A greasy patch with charges at its rim poses a familiar problem: a binder must bury oil against oil while giving each charge a suitable partner. The target here is a DUF3343 domain-containing protein from Myxococcia, and its site has this character. Helix residues Val18, Gln19, Leu22 and Glu25 lie beside strand residues Lys36, Leu37, Ile38, Ala39 and Phe50, with Cys48 and Gly49 in a loop. The binder is a nanobody, numbered sequentially along the chain. All structures and all effects on binding described here come from computer prediction, not from laboratory measurement.

Target sequence: MSSCDAETPYGVVLFRSVQAALAAEKILAGEKIAHKLIAVPRHISSNCGFCLRIQWADREAVERLLPAEKLGVEGIVPL

Starting binder, the first parent sequence: EVQLVESGGGLVQAGGSLRLSCVASGITIEDDAMAWYRQPPGNERDWVATILGDVIEYADSVKGRFTVSRDNAKNTLYLQMNSLEPEDTATYYCWDFDNYIWGQGTLVTVSS

Backbone model:
């Protein structure tokens, strides 16, 4: 079932390194974007053991705030 | 009422060891992402290490010398610092990513 209910689903932002994840966390906190630092779920492949869980509805804002080439963002995937 | 309190800092000679403690009150830190940061005199706070569950990551400058652990029964986070260098001189802070709270810091001075 595709998640058409934007209020419910989460996404995770994946990072190349811990430093990238921590830098991004600081940015999202400063911008008041709801987020949580979590361990990467085991069904998701990542180069870093930590990721940021966000509201899926916020993904476009997060992409704008976290330019991939500057912050080592590997992608945002639905959780 | 909610606070993190660091302790265990002090003066130590290069090559020495210290263990820092961060005791949480008013919150339970067992399931939280927790970190150690340090602020050298006259500089910004630098990341040292982060722990969440079984995942622990360290800054390159401290890998192999520092170890993070926790005792959930005591609601306490630890930082074991070995092979200390003068460049490790800083005020050390613990941070809770889930509650957005800093401790007050504990000063570590490493003399040459």
């Amino acid at each position: 079932m595709s998640s058409c209910d934007a209020e419910t689903p989460y996404g995770v932002v994946l990072f190349r390194s811990v430093q990238a994840a921590l830098a991004a966390e600081k940015i999202l906190a400063g911008e008041k974007i709801a987020h949580k630092l979590i361990a990467v779920p085991r069904h998701i492949s990542s180069n870093c053991g930590f990721c940021l869980r966000i509201q899926w509805a916020d993904r476009e804002a997060v992409e704008r705030l976290l330019p991939a080439e500057k912050l080592g963002v590997e992608g945002i995937v639905p959780l | 009422e909610v606070q993190l309190v660091e302790s265990g800092g002090g003066l130590v000679q290069a090559g020495g060891s210290l263990r820092l403690s961060c005791v949480a009150s008013g919150i339970t830190i067992e399931d939280d992402a927790m970190a150690w940061y340090r602020q050298p005199p006259g500089n910004e706070r630098d990341w040292v290490a982060t722990i969440l569950g079984d995942v622990i990551e360290y800054a390159d400058s401290v890998k192999g010398r520092f170890t993070v652990s926790r005792d959930n029964a005591k609601n306490t986070l630890y930082l074991q610092m070995n092979s200390l260098e003068p460049e490790d001189t800083a005020t050390y802070y613990c941070w809770d990513f889930d509650n957005y709270i800093w401790g007050q810091g504990t000063l570590v001075t490493v003399s040459s």

In the starting model, the binder's framework Trp47 covers target Val18, Gln19 and Leu22. The CDR2 loop lies over Phe50 and its neighbours, and CDR3 reaches towards Glu25.

Step one combines Phe97Tyr and Tyr100Phe, both in CDR3. In the parent sequence, Phe97 packs against target Leu22, Glu25 and Leu37, while Tyr100 hydrogen-bonds to Glu25 and His35 and rests on Ala29. The complex formed by the target and the binder bearing both mutations is predicted to be much looser than with the parent sequence, which is kept. The model finds no reliable placement for either new side chain. One likely factor is that Phe100 lacks the hydroxyl that let Tyr100 hydrogen-bond.

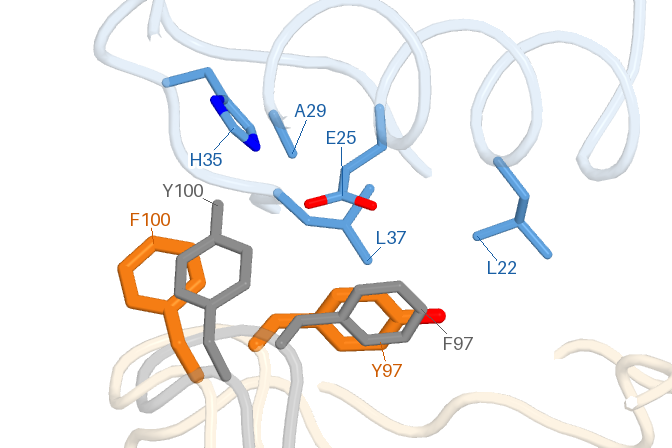
Phe97Tyr and Tyr100Phe near target Leu22, Glu25, Ala29, His35 and Leu37, with the old side chains in gray, the new ones in orange and the target in blue. The close-ups each come from a single predicted structure, whose polar contacts are dashed; the text follows the consensus of the predictions, so the two can differ.

Step two joins Ala33Ile in CDR1 with Phe97Val and Tyr100Arg in CDR3. Ala33 packs on target Leu37; Phe97 and Tyr100 make the contacts already described. In summary, for these three mutations and binding to the target, the predicted direction is downward, and the parent sequence stays. Ile33 now reaches Phe50 as well as Leu37, and Arg100 forms a salt bridge with Glu25, but Val97 only grazes Leu37. Val is much smaller than Phe, so lost packing at 97 may outweigh those gains.

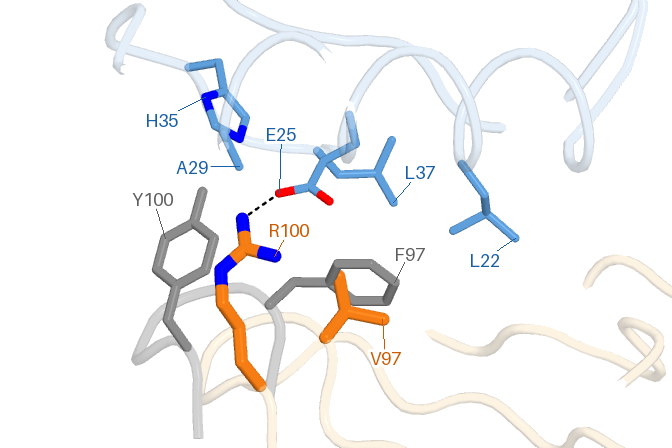
Phe97Val and Tyr100Arg beside target Leu22, Glu25, Ala29, His35 and Leu37.

Step three brings Leu52Tyr and Val55His in CDR2 together with Phe97Tyr. Leu52 packs on target Ile38 and Phe50, Val55 on Gly49 and Phe50, and Phe97 on Leu22, Glu25 and Leu37. Relative to the parent sequence, the trio is predicted to weaken the association with the target severely, so it is dropped. None of the three gets a trustworthy position in the model. Perhaps the more polar Tyr52 and His55 suit this oily surface less well, though the blame cannot be divided.

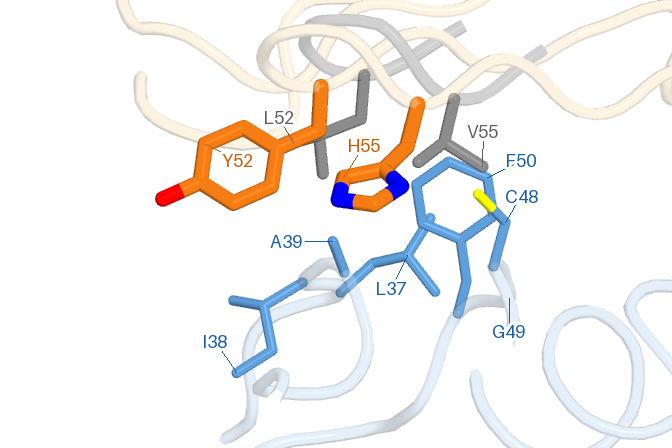
Leu52Tyr and Val55His near target Leu37, Ile38, Ala39, Cys48, Gly49 and Phe50.

Step four pairs Val55Ile with Glu57Tyr, both in CDR2. Val55 packs on target Gly49 and Phe50; Glu57 packs on Val18 and Phe50. The complex formed by the target and the binder bearing this pair is likely far looser than with the parent sequence, by the model's estimate, and the parent carries on. Neither new residue is placed with confidence. Both are larger than what they replace, so crowding is a possible cause.

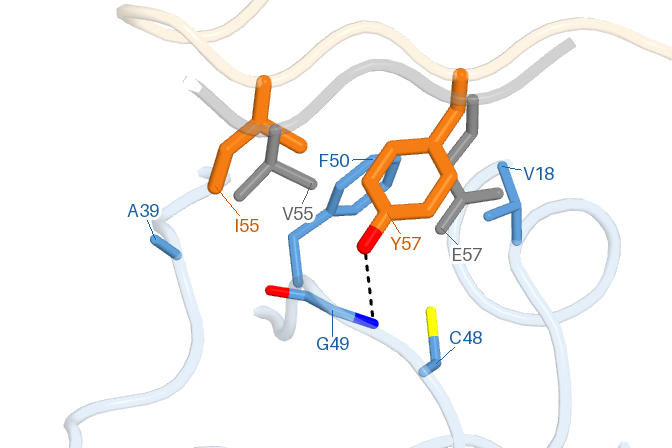
Val55Ile and Glu57Tyr near target Val18, Ala39, Cys48, Gly49 and Phe50.

Step five introduces Ala59Phe, late in CDR2, and Phe97His in CDR3. Ala59 has no steady contact with the target, whereas Phe97 packs on Leu22, Glu25 and Leu37. In summary, for this pair and binding to the target, the predicted direction is upward, and the double mutant becomes the parent sequence. His97 hydrogen-bonds to Glu25 while still packing on Glu25 and Leu37; Phe59 just brushes Gln19. Tyr100 gives up its hydrogen bond to Glu25. The likeliest benefit is a polar partner for Glu25 at position 97, although the two mutations arrive together.

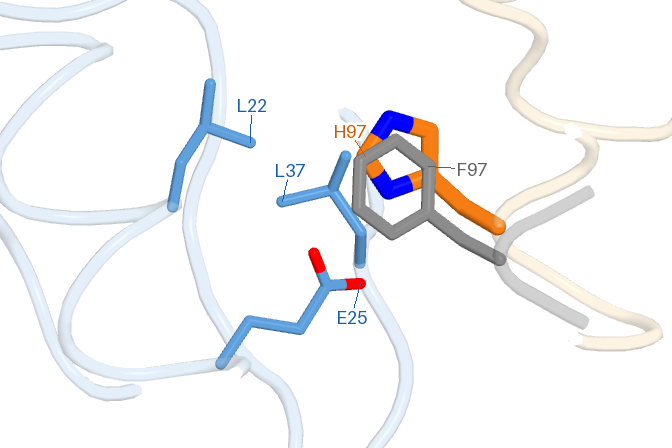
Phe97His beside target Leu22, Glu25 and Leu37.

Step six makes Phe59Ala and His97Gly. Phe59 has its slight contact with target Gln19, and His97 its hydrogen bond to Glu25 and packing on Glu25 and Leu37. Relative to the parent sequence, the pair is predicted to weaken the association with the target greatly, and it is not kept. Neither Ala59 nor Gly97 has a steady contact, though Tyr100 regains its hydrogen bond to Glu25. Glycine has no side chain with which to replace what His97 supplied, a probable reason for the loss.

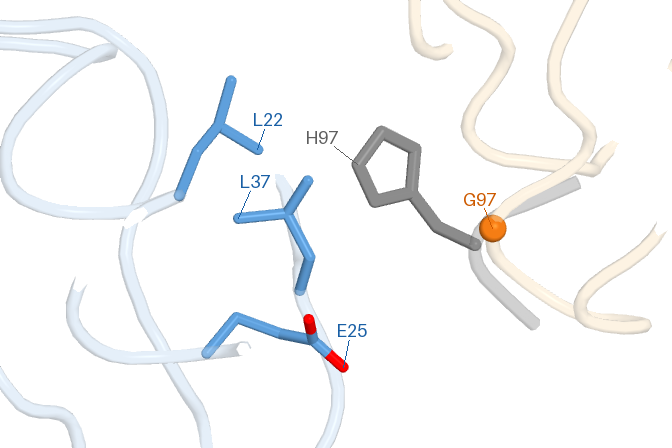
His97Gly beside target Leu22, Glu25 and Leu37.

Step seven places two large aromatics side by side in CDR3: His97Trp and Asp98Trp. His97 bonds to target Glu25 and packs on Leu37; Asp98 forms a salt bridge with Lys36. The complex formed by the target and the binder bearing both is predicted to be much looser than with the parent sequence, which remains. Yet Trp97 packs on Leu22, Glu25 and Leu37, and Trp98 packs on Lys36 and hydrogen-bonds to the backbone of Leu37. Tyr100 recovers its bond to Glu25 but leaves Ala29. The contacts alone do not account for so large a drop.

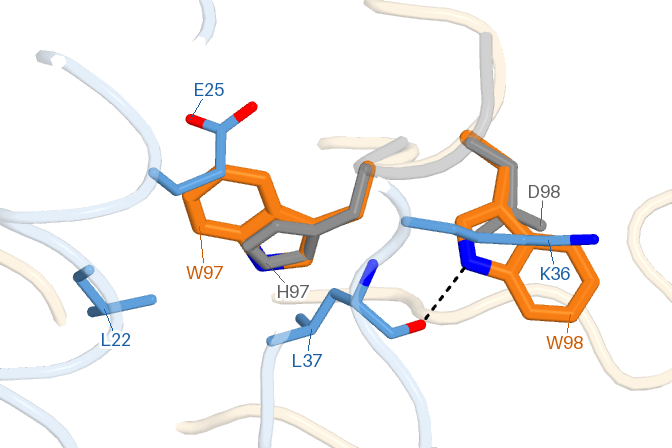
His97Trp and Asp98Trp near target Leu22, Glu25, Lys36 and Leu37.

Step eight couples Phe59Trp with Tyr100Glu. Phe59 grazes target Gln19, and Tyr100 packs on Ala29 and hydrogen-bonds to His35. In summary, for this pair and binding to the target, the predicted direction is none, and the parent sequence is unchanged. Trp59 touches Gln19 as lightly as Phe59 did, and Glu100 makes no steady contact. The contacts do not show why losing those of Tyr100 costs so little.

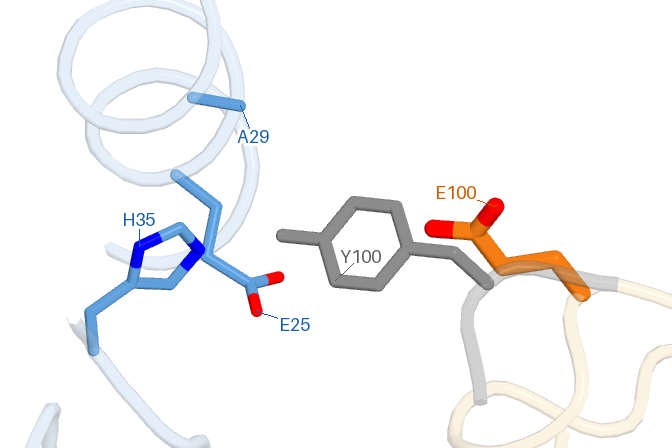
Tyr100Glu near target Glu25, Ala29 and His35.

Step nine takes three CDR2 positions: Gly53Asp, Asp54Gly and Phe59Ala. Gly53 and Asp54 have no steady target contact, and Phe59 only its touch on Gln19. Relative to the parent sequence, the set is predicted to weaken the association with the target, so it is set aside. Asp53 skims Ala39, Gly54 touches nothing steadily, and Ala59 loses Gln19, while Leu52 picks up Leu37. These small shifts leave the result largely unexplained.

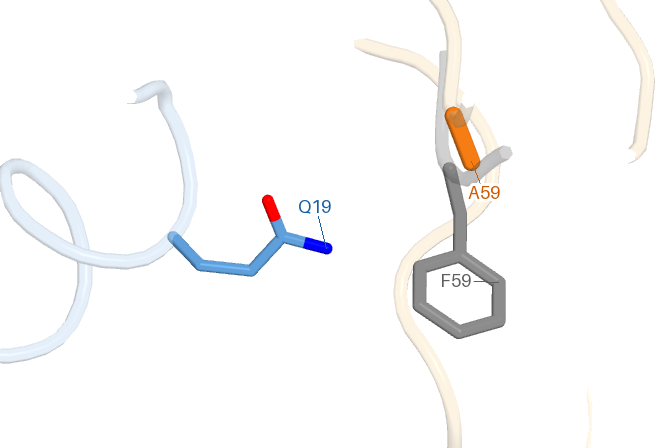
Phe59Ala near target Gln19.

Step ten puts asparagine at two CDR3 positions, His97Asn and Tyr100Asn. His97 holds target Glu25 and packs on Leu37; Tyr100 meets Ala29 and His35. The complex formed by the target and the binder bearing both is likely looser than with the parent sequence, according to the prediction, and the parent is retained. Asn97 keeps the hydrogen bond to Glu25 but packs only on Leu37, and Asn100 has no steady contact. Asparagine's smaller side chain probably covers less surface than either original.

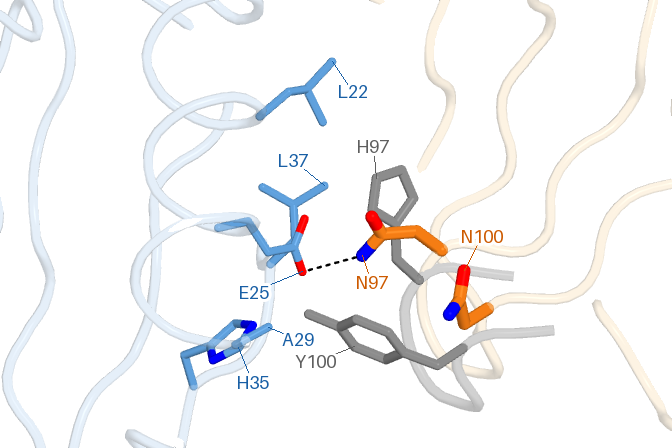
His97Asn and Tyr100Asn near target Leu22, Glu25, Ala29, His35 and Leu37.

Step eleven unites Asp98Trp with Tyr100Lys. Asp98 has its salt bridge to target Lys36, and Tyr100 its contacts with Ala29 and His35. In summary, for this pair and binding to the target, the predicted direction is upward; the new parent sequence carries both. Trp98 packs on Lys36 and hydrogen-bonds to the backbone of Leu37. Lys100 forms a salt bridge with Glu25 and a hydrogen bond with His35. Opposite charges meeting at Glu25 offer a plausible reason, though Trp98 may contribute too.

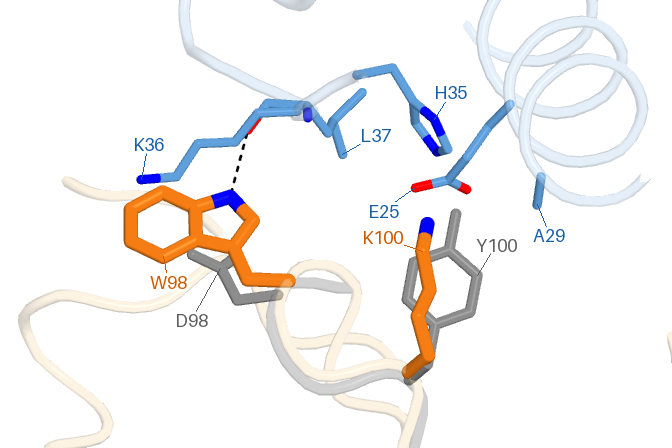
Asp98Trp and Tyr100Lys near target Glu25, Ala29, His35, Lys36 and Leu37.

Step twelve spans three loops with Ala33Lys, Leu52Thr and His97Glu. Ala33 now barely meets target Leu37, Leu52 packs on Ile38, Ala39 and Phe50, and His97 serves Glu25 and Leu37. Relative to the parent sequence, the trio is predicted to weaken the association with the target drastically, and it is discarded. The model cannot settle any of the new side chains. Glu97 would bring a negative charge towards the negative Glu25, one likely difficulty among three changes.

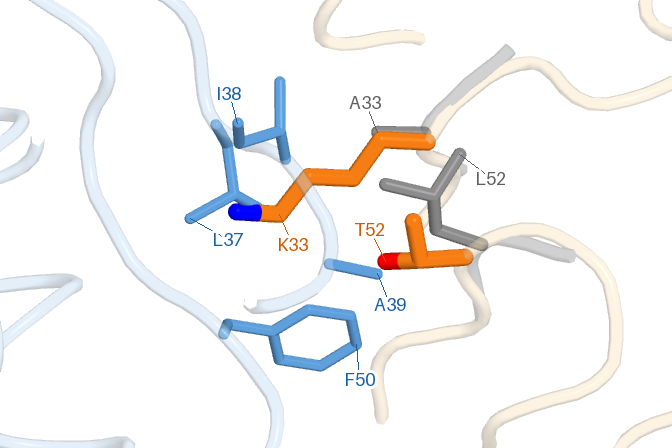
Ala33Lys and Leu52Thr near target Leu37, Ile38, Ala39 and Phe50, laid onto the earlier design's pose.

Step thirteen tests Thr50Ile in CDR2 with His97Arg in CDR3. Thr50 packs on target Phe50, and His97 bonds to Glu25 and packs on Leu37. The complex formed by the target and the binder bearing both is predicted to be far looser than with the parent sequence, which is kept. Ile50 spreads over Leu22, Leu37 and Phe50, and Arg97 pairs with Glu25 and packs on Leu37, but Lys100 loses its own salt bridge to Glu25. Two positive side chains may be competing for one negative partner.

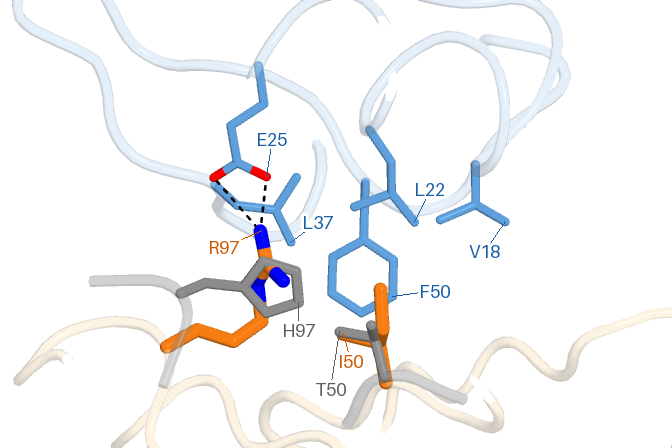
Thr50Ile and His97Arg near target Val18, Leu22, Glu25, Leu37 and Phe50.

Step fourteen assembles Thr50Asn, Leu52Phe and His97Arg. Thr50 packs on target Phe50, Leu52 on Ile38, Ala39 and Phe50, and His97 reaches Glu25 and Leu37. In summary, for this trio and binding to the target, the predicted direction is steeply downward, and the parent sequence stands. No new side chain has a dependable position. Phe52 is bulkier than Leu52 and may not fit, but the model cannot separate the three effects.

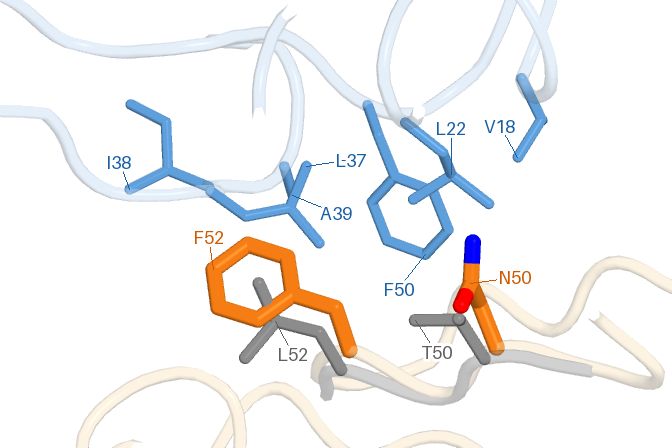
Thr50Asn and Leu52Phe near target Val18, Leu22, Leu37, Ile38, Ala39 and Phe50, laid onto the earlier design's pose.

Step fifteen combines Thr50Ile, Leu52Ile and Trp98Asp, the last restoring the original residue. Thr50 packs on target Phe50, Leu52 on Ile38, Ala39 and Phe50, and Trp98 on Lys36 with a hydrogen bond to the backbone of Leu37. Relative to the parent sequence, the trio is predicted to strengthen the association with the target, and it becomes the new parent. Ile50 packs on Leu22 and Phe50, and Ile52 adds Leu37 to its predecessor's contacts. Asp98 only skims Lys36, and Lys100 loses its salt bridge to Glu25. Greater hydrophobic coverage from CDR2 probably compensates.

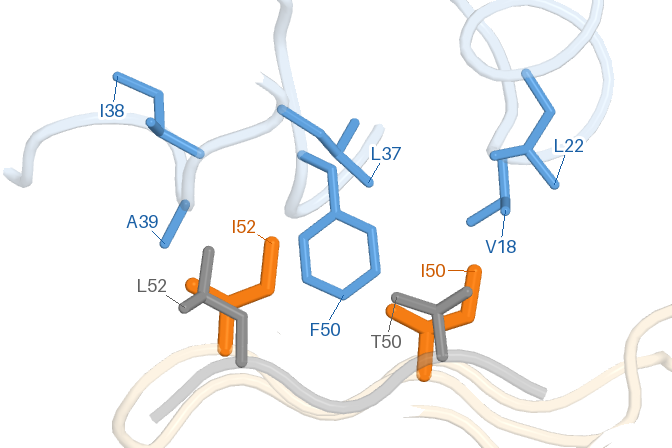
Thr50Ile and Leu52Ile near target Val18, Leu22, Leu37, Ile38, Ala39 and Phe50.

Step sixteen applies Ile52Leu and Lys100His. Ile52 packs on target Leu37, Ile38, Ala39 and Phe50; Lys100 lightly touches Glu25. The complex formed by the target and the binder bearing both is likely much looser than with the parent sequence, the model suggests, so the parent persists. Leu52 no longer meets Leu37, and His100 has no steady contact, although Asp98 gains a salt bridge with Lys36. Leucine and isoleucine are equally greasy, so side-chain shape may matter at 52.

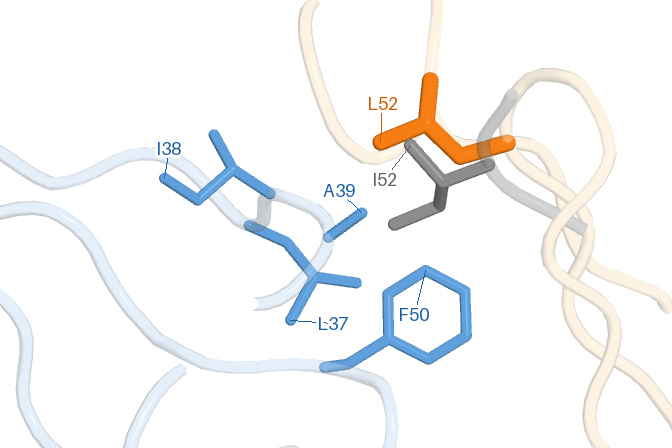
Ile52Leu near target Leu37, Ile38, Ala39 and Phe50.

Step seventeen gathers Val55Tyr, Glu57Asp and His97Asn. Val55 packs on target Ala39, Gly49 and Phe50. Glu57 packs on Val18 and Phe50 and hydrogen-bonds to the backbone of Gly49, while His97 holds Glu25 and packs on Leu37. In summary, for this trio and binding to the target, the predicted direction is sharply downward, and the parent sequence is retained. Tyr55 loses Gly49, Asp57 keeps only Val18, Asn97 keeps only its hydrogen bond to Glu25, and Ile52 leaves Ala39. Salt bridges from Asp98 to Lys36 and Lys100 to Glu25 appear, apparently without making up the difference. Aspartate's shorter side chain may explain the contacts lost at 57.

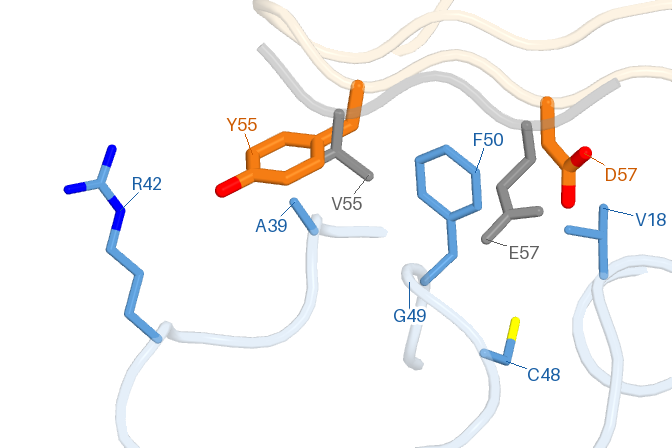
Val55Tyr and Glu57Asp near target Val18, Ala39, Arg42, Cys48, Gly49 and Phe50.

Step eighteen sets Ile50Ser beside Asp98Tyr. Ile50 packs on target Leu22 and Phe50, and Asp98 skims Lys36. Relative to the parent sequence, the pair is predicted to weaken the association with the target, and the parent is unchanged. Ser50 retains Phe50 but loses Leu22, while Tyr98 packs on Lys36 and Leu37 and hydrogen-bonds to the backbone of Leu37. Serine is small and polar, so it probably covers the greasy patch less well.

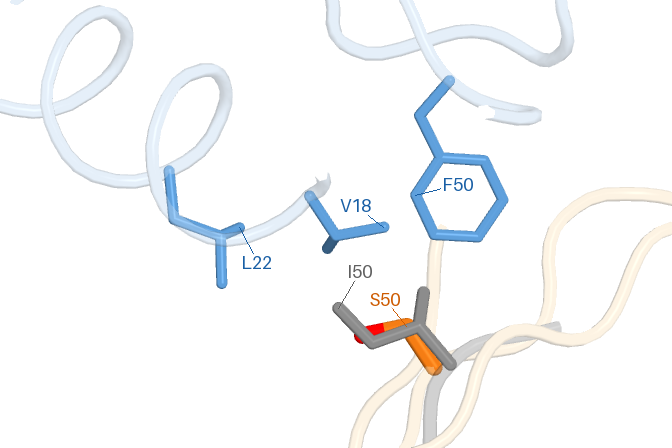
Ile50Ser near target Val18, Leu22 and Phe50.

The best design overall is the parent sequence set at step fifteen. It differs from the start by Thr50Ile, Leu52Ile, Ala59Phe, Phe97His and Tyr100Lys, and it is predicted to bind far more tightly than the starting binder.

Best binder sequence: EVQLVESGGGLVQAGGSLRLSCVASGITIEDDAMAWYRQPPGNERDWVAIIIGDVIEYFDSVKGRFTVSRDNAKNTLYLQMNSLEPEDTATYYCWDHDNKIWGQGTLVTVSS

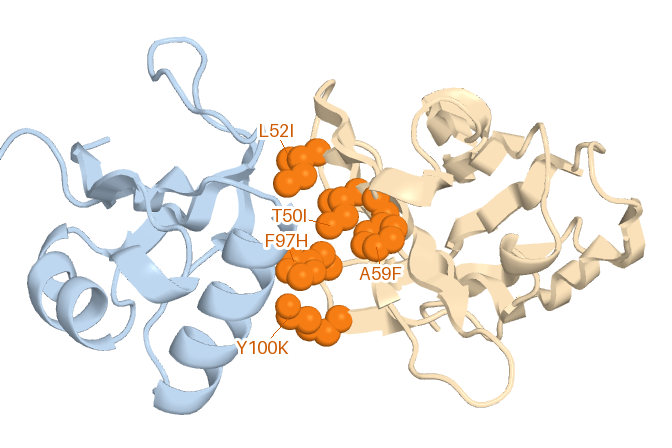
The whole complex, with the target in pale blue, the binder in pale orange and the side chains that differ from the start shown as orange spheres.

What does this target want from a binder? The predictions favor a greasy CDR2 surface against Leu22, Leu37, Ile38, Ala39 and Phe50. Isoleucine at 50 and 52 supplies it, although Ile50 also appears in a losing combination with Arg97. Val55 and Glu57 are best left alone: every set that changes them does worse, and Glu57 offers both packing and a hydrogen bond. Trp47 covers the helix, but no step tests it.

Position 97 favors histidine, which can satisfy Glu25 and still pack on Leu37. Replacing it with glycine, tryptophan, asparagine, glutamate or arginine always accompanies a predicted loss, though never as a lone mutation. A hydrogen bond or salt bridge to Glu25 is therefore not enough by itself. At 100, lysine suits the nearby negative charge, but its salt bridge is absent from the best model, so its value remains uncertain. Position 98 is less clear-cut, since both tryptophan and aspartate occur in improved designs. Phe59 makes only a faint contact, and its share of the gain is unresolved.

The predictions advise against small or polar residues at 50, bulky aromatics at 52, and trading the packing at 97 for charge alone. Because the mutations were tried in groups, these are leanings to test one at a time.